Sequence changes in a minibinder against a uS10 domain protein

The target is a eukaryotic small ribosomal subunit protein uS10 domain-containing protein.

Target sequence: MAYQAVKPAKVGMEEPQEQVHKIRITLSSKNVKNLEKVCADLVRGAKDKRLRVKGPVRMPTKVLHITTRKSPCGEGTNTWDTFELRVHKRVIDLFSSPDVVKQITSITIEPGVEVEVTIADS

Starting binder sequence: SKEKEIYRYFIRIFRMMIKYLKEDVEEFKEIKKRALDPEQVQRVIEEYERGVRRNERLVEMLEELLRQ

In silico complex, binder last:
């Protein structure tokens, strides 16, 4: 027996394991209520389709300070407000069969914002 | 088929996200009208519009898969 037949003691790489493809969906919105609704529907639908799901994971909120006029009618000359534009970000990982993941990932050829699908080997 | 049900599920999710991204863009356009630096806001608008187009392409590709 040149190769040890006791496979459990070998590296896990010898384990017959179906390739698990990960779809990482990144969701961003300035409206946190909308973002949470999409995340909830995504997770619920994934569970209904018996897809393994991880998330949603909260990523750091991006804050932009935008100076705007205080009044549209111009009252209060030299009066400006700082508007905080908050961009909330969530990441959800779905794990699916190779057939489904392959079809979806063939669509995403550019890095983007909002929704990004990646294949992860781990 | 089971694959088509998953495609329909993703289409629903991506369409919902498209709707919300478009709502965000319209709000940014209103903010731009009052902004001291409109180009700052315009850059955010363009970033979001790229996201809309990406999601629309995803939906179109998934719809084509449904027709097969």
């Amino acid at each position: 027996m040149a190769y040890q037949a006791v496979k459990p003691a070998k590296v896990g790489m010898e384990e017959p394991q179906e390739q698990v493809h990960k779809i990482r969906i990144t969701l961003s919105s300035k409206n946190v209520k909308n973002l949470e609704k999409v995340c909830a529907d995504l997770v619920r639908g994934a569970k209904d389709k018996r897809l393994r799901v991880k998330g949603p994971v909260r990523m750091p909120t991006k804050v932009l300070h935008i100076t705007t006029r205080k009044s549209p009618c111009g009252e209060g000359t030299n009066t400006w407000d700082t508007f905080e534009l908050r961009v909330h970000k969530r990441v959800i990982d779905l794990f699916s069969s190779p057939d489904v993941v392959k079809q979806i990932t063939s669509i995403t050829i550019e890095p983007g914002v909002e929704v990004e699908v990646t294949i992860a080997d781990s | 088929s089971k694959e088509k049900e998953i495609y329909r599920y993703f289409i629903r999710i991506f369409r919902m996200m498209i709707k919300y991204l478009k709502e965000d863009v319209e709000e940014f356009k209103e903010i731009k009208k009052r902004a001291l630096d409109p180009e700052q806001v315009q850059r955010v608008i363009e970033e979001y519009e790229r996201g809309v187009r990406r999601n629309e392409r995803l939906v179109e590709m998934l719809e084509e898969l449904l027709r097969q």

All structures and binding outcomes here come from computation, not experiment.

Introduced into the starting design, I6V/E47L/Y48H produces no net change in predicted binding. In the binder's first helix, V6 rests on target V100 as isoleucine did. In the second helix, position 47 shifts from target V113 to P111, which binder H48 also reaches. Elsewhere, binder N55 gains target V113 and binder L58 loses target I107, so the effects may cancel. The starting design remains the running best.

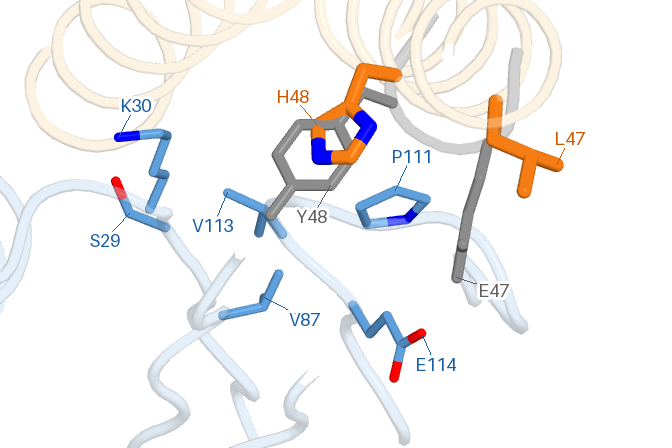
Y48H and E47L near target S29, V87, P111 and V113, with old side chains gray, new ones orange and target residues blue. Only one of the repeated predictions is pictured each time, with dashes for its possible hydrogen bonds; the discussion ignores those that don't recur across predictions.

R12E/V44G weakens predicted binding and is dropped. Binder R12 only grazed target D41, and binder V44 target L64 and L85; neither replacement keeps a steady contact. An acid near target D41 may be repelled, and glycine may loosen the second helix.

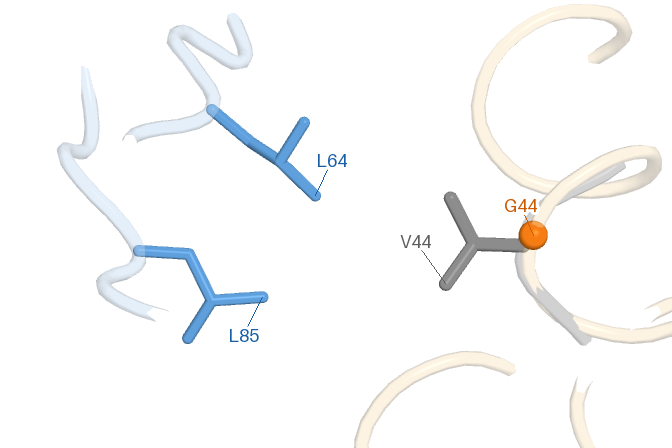
V44G beside target L64 and L85.

The binder is next modified through D24S/R54V/L62F, and its predicted affinity falls sharply. Binder D24 had hydrogen-bonded to target S29 and the K30 backbone, and binder R54 to the target E110 backbone, while binder L62 brushed target I104. The variant cannot be placed reliably on the target, so losing those bonds is only a plausible cause. It is discarded.

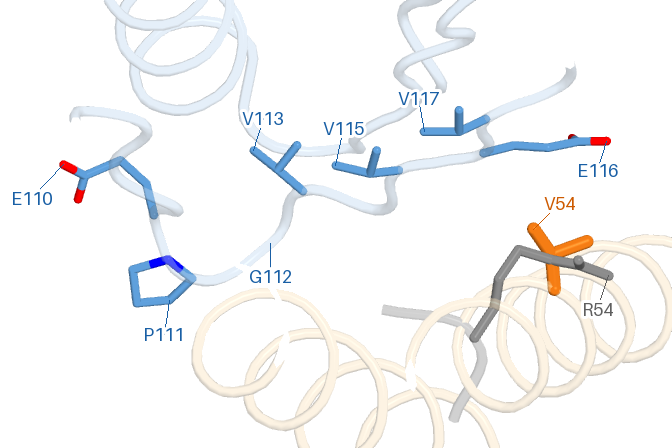
R54V near target E110, P111 and V113.

Carrying K2R/F10L, the binder is predicted to attach more firmly. At the start of the first helix, R2 hydrogen-bonds to the target K49 backbone, where lysine had no steady partner. The smaller L10 keeps target I104 but gives up L94, and binder I6 gains target L51. Either arginine's reach or a better fit at position 10 could be responsible. This becomes the running best.

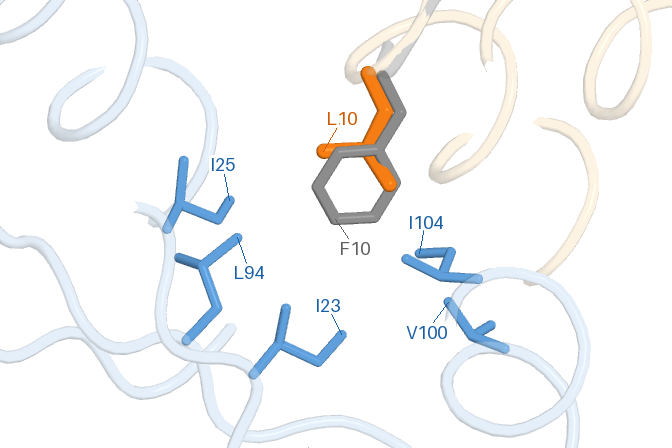
F10L among target L94, V100 and I104.

For E3D/Y9W/M61G, the computed call is better. Binder D3 stays on target V100 without the close approach that glutamate made to the like-charged target D99. Binder W9 gives up tyrosine's hydrogen bonds to the target backbone, but its larger ring covers target L94 as well as L42, G45, A46 and K49. Binder position 61 is marginal before and after. Less repulsion and broader packing may both help, and all three changes are carried forward.

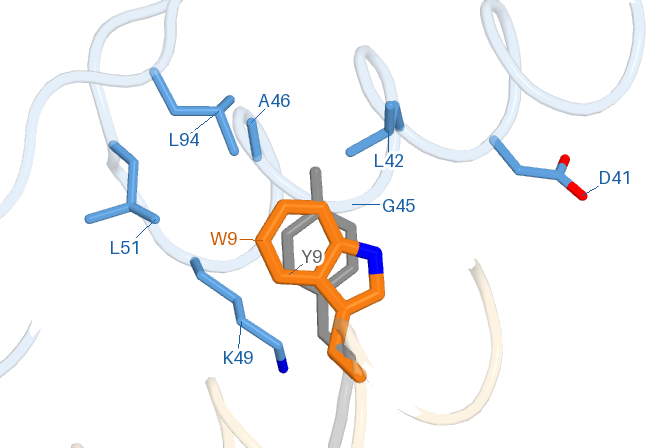
Y9W against target L42, G45, A46, K49 and L94.

For Y7W/L21V/E27D, binding is expected to fall. Binder W7 settles on target Q103, which tyrosine only skimmed, binder V21 remains at the edge of target S28, and binder D27 keeps the salt bridge to target K30. Binder R2 moves near the like-charged target R50, but the contacts otherwise leave the loss unexplained. These first-helix changes are dropped.

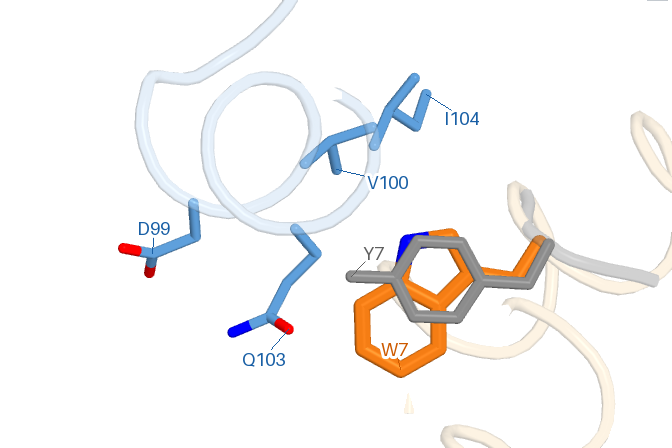
Y7W near target V100, Q103 and I104.

Introduced into the running best, F28Y/L58F/L62A produces a large loss in predicted binding and is not kept. Binder Y28 lies on target K30 and L85 as phenylalanine did. In the second helix, F58 keeps target I107 and trades V115 for I104, while binder A62 nearly loses target I107. Altered packing around that isoleucine is a possible cause.

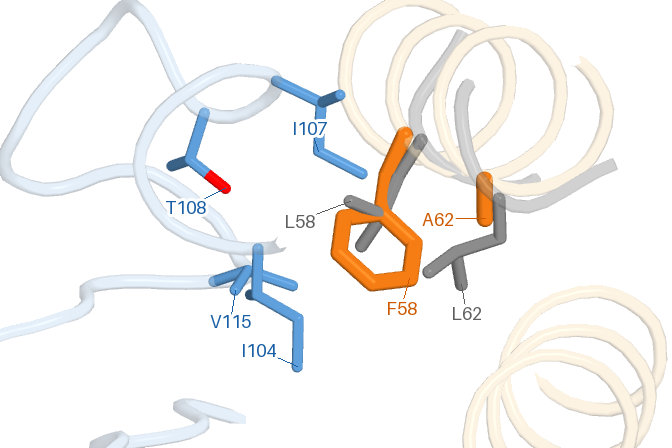
L58F and L62A beside target I104, I107 and V115.

W9L/M17S weakens modelled binding. Binder L9 retains most of tryptophan's partners but falls short of target L94, and the small, polar S17 largely withdraws from target L27 and V38. A new salt bridge from binder E5 to target K49 apparently cannot replace the nonpolar packing lost along the first helix. The running best stands.

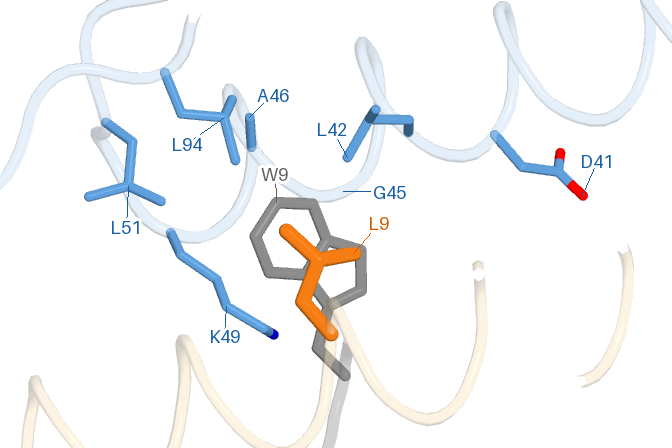
W9L against target L42, A46, K49 and L94.

The binder is then modified through M16V/D24N/E27A, and its computed affinity falls steeply. Binder V16 leaves target K37, V38 and D41. Binder N24 loses the hydrogen bonds to target S29 and K30, and binder A27 the salt bridge to that lysine. Removing both acids beside a positive charge probably matters, although the step does not isolate them. None is kept.

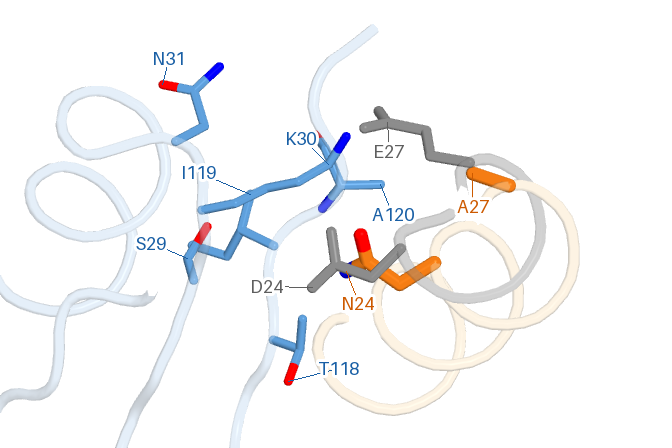
D24N and E27A near target S29, K30 and N31.

Carrying M16R/L36R/Y48F, the binder is expected to hold the target more firmly. R16 exchanges methionine's packing for a salt bridge to target D41. In the loop between the binder's helices, R36 keeps the backbone hydrogen bond with target T67 and also lies against W80, an aromatic partner that suits arginine. Binder F48, lacking the hydroxyl, sits against target S29 and V87, which tyrosine only grazed. Any of these may contribute, and all enter the running best.

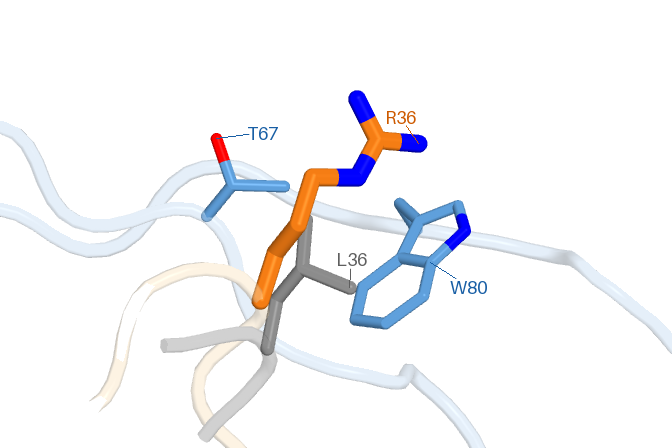
L36R beside target T67 and W80.

For D3E/Y20H/A35L, the predicted call is worse. Binder E3 again approaches the acidic target D99, and binder H20 keeps target N34 but loses V38. In the loop, L35 reaches target I66, while binder I31 loses target I66 and F83 and binder R34 loses its backbone bond to target R69. The bulkier leucine may displace its neighbours. The changes are dropped.

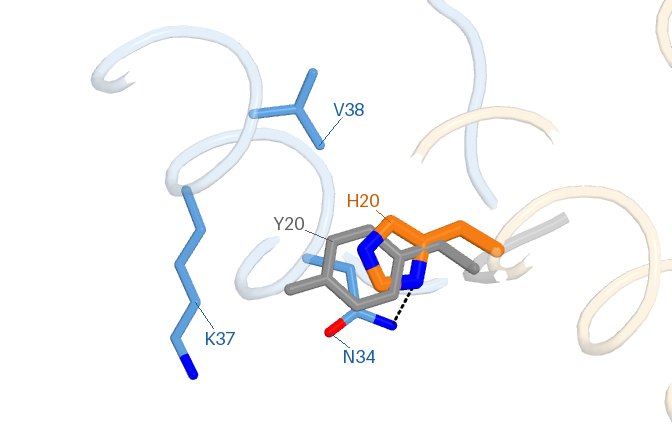
Y20H near target N34, K37 and V38.

For E5D/Y20V/Q40R, binding is expected to hold. Binder D5 stays on the fringe of target K49, and binder V20 keeps target N34 without V38. Binder R40 hydrogen-bonds to the target H65 backbone as glutamine did. New contacts, including binder W9 with target L51, may offset the lost packing. The running best is unchanged.

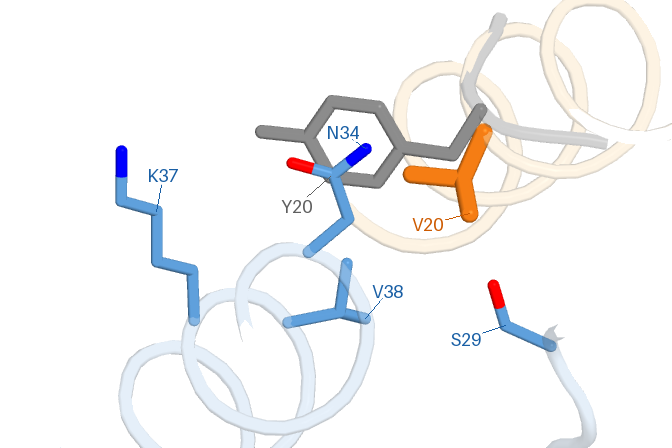
Y20V near target S29, N34 and V38.

Introduced into the running best, L10Q/R34K produces a large drop in predicted binding and is discarded. Binder K34 preserves the contact with target T68 and the backbone bond to R69. Binder Q10 loses leucine's light contacts with target L42, L94 and I104, and binder W9 slips off target L94. A polar amide beside this nonpolar patch seems the likelier cause.

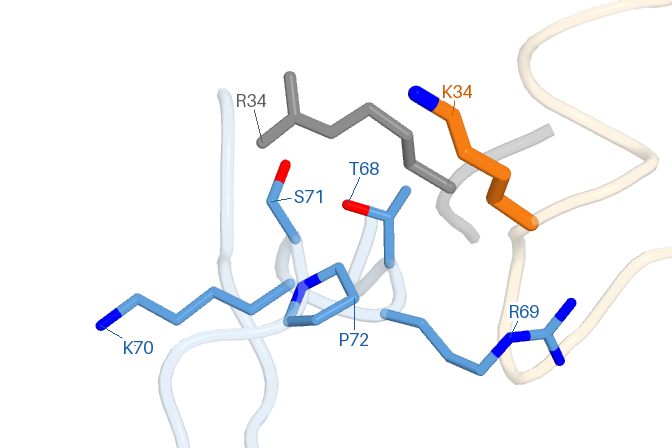
R34K beside target T68, R69 and P72.

Y20R/L21V/R57G greatly weakens predicted binding and is not kept. Binder R20 retains target N34 but not V38, and binder V21 gains target E114. Binder G57 forfeits a salt bridge to target E110 and may destabilize the second helix. L21V also appeared in an earlier unfavorable step, so it remains suspect too.

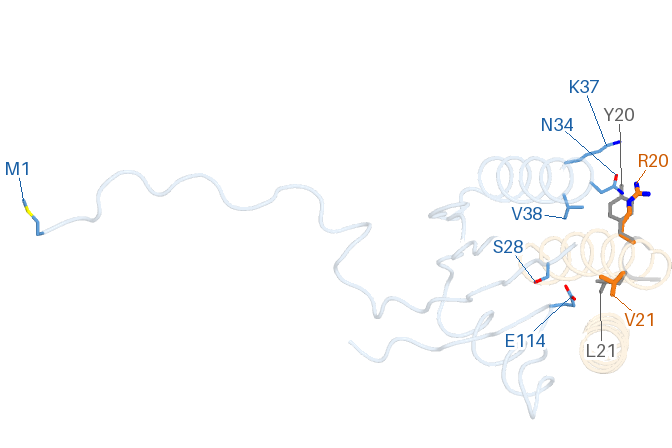
Y20R and L21V among target S28, N34, V38 and E114.

When the binder is modified through F14M/L62V, its predicted affinity falls sharply. Binder M14 loses the ring's contact with target I25, and the shorter V62 scarcely reaches target I107. Each helix thus gives up nonpolar packing, and either loss could explain the result. The running best is retained.

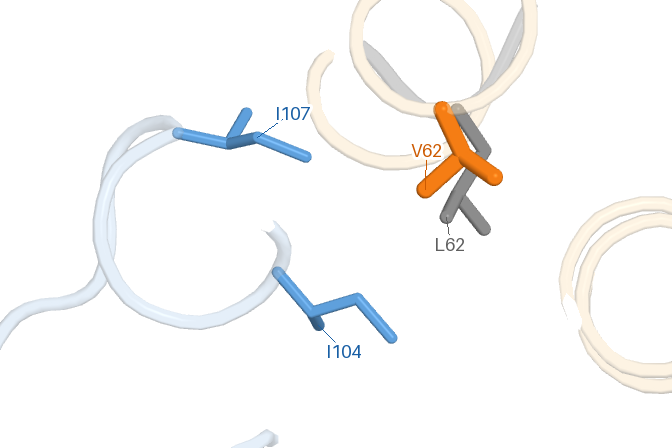
L62V beside target I104 and I107.

Carrying Y20V/Q40R, the binder is predicted to attach about as firmly. V20 again touches target N34 without V38, and binder R40 keeps the bond to the target H65 backbone. The matching outcome with and without E5D suggests that shortening that acid matters little. The pair is not adopted.

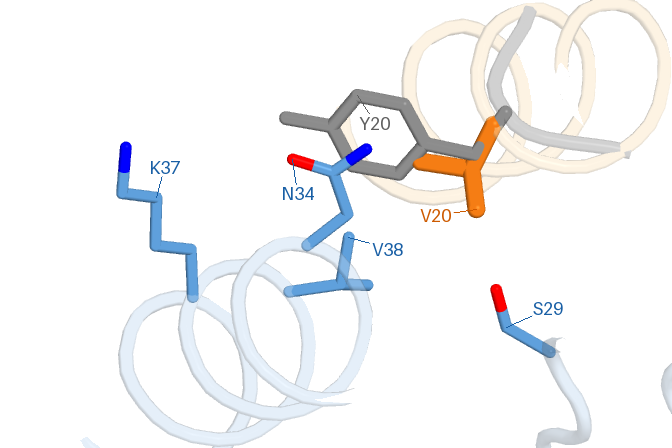
Y20V with target N34, K37 and V38.

For E5D/Y20L/F28S, the computed call is no clear difference. Binder D5 remains peripheral to target K49. Binder L20 leaves target V38 and spreads over S29, N31, N34 and L35, while binder S28 mostly relinquishes target K30 and L85. The gain at one site may balance the loss at the other, and the running best stays.

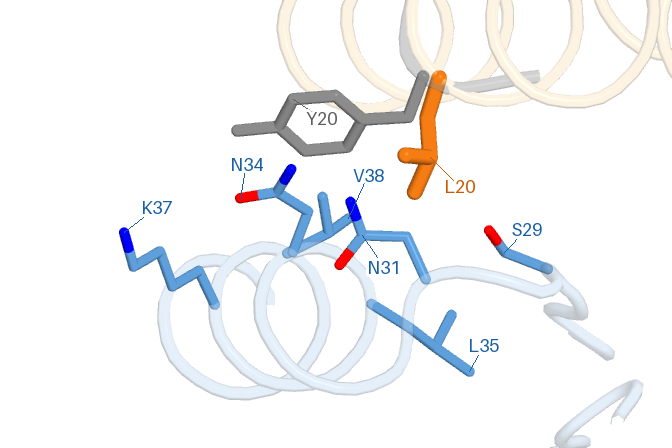
Y20L among target S29, N31, N34 and L35.

The best design overall carries K2R/E3D/Y9W/F10L/M16R/L36R/Y48F/M61G. It is predicted to bind far better than the start, with a confidently modelled interface.

Final binder sequence: SRDKEIYRWLIRIFRRMIKYLKEDVEEFKEIKKRARDPEQVQRVIEEFERGVRRNERLVEGLEELLRQ

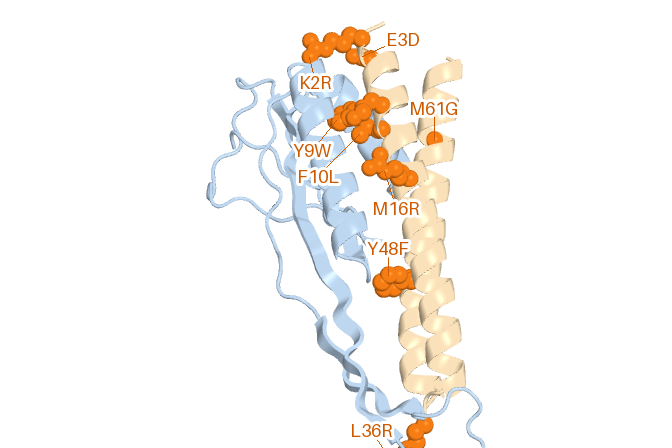
The whole final complex, with the target pale blue, the binder pale orange and side chains that differ from the start as orange spheres.

Because the changes came in groups, preferences at single positions are inferences. The predictions favor a nonpolar face on the binder's first helix: tryptophan at 9 over target L42 and L94, leucine at 10, phenylalanine at 14 on target I25, and methionine at 17 on target L27 and V38. On the second helix they favor phenylalanine at 48 against target V87 and leucines at 58 and 62 against target I107.

Around this face, they favor complementary polar groups: binder acids at 24 and 27 for target S29 and K30, and binder arginines at 2, 16 and 57 for the target K49 backbone, D41 and E110, respectively. The favored design also pairs the backbones of binder 34 and 36 with target R69 and T67, with arginine at 36 on target W80. Binder positions 5, 20 and 40 appear more tolerant, with valine or leucine accepted at 20. The predictions argue against glutamate at 3 or 12 near target acids, polar residues at 10 or 17, smaller side chains at 62, extra bulk at 35, and glycine at 44 or 57, although glycine is accommodated at 61.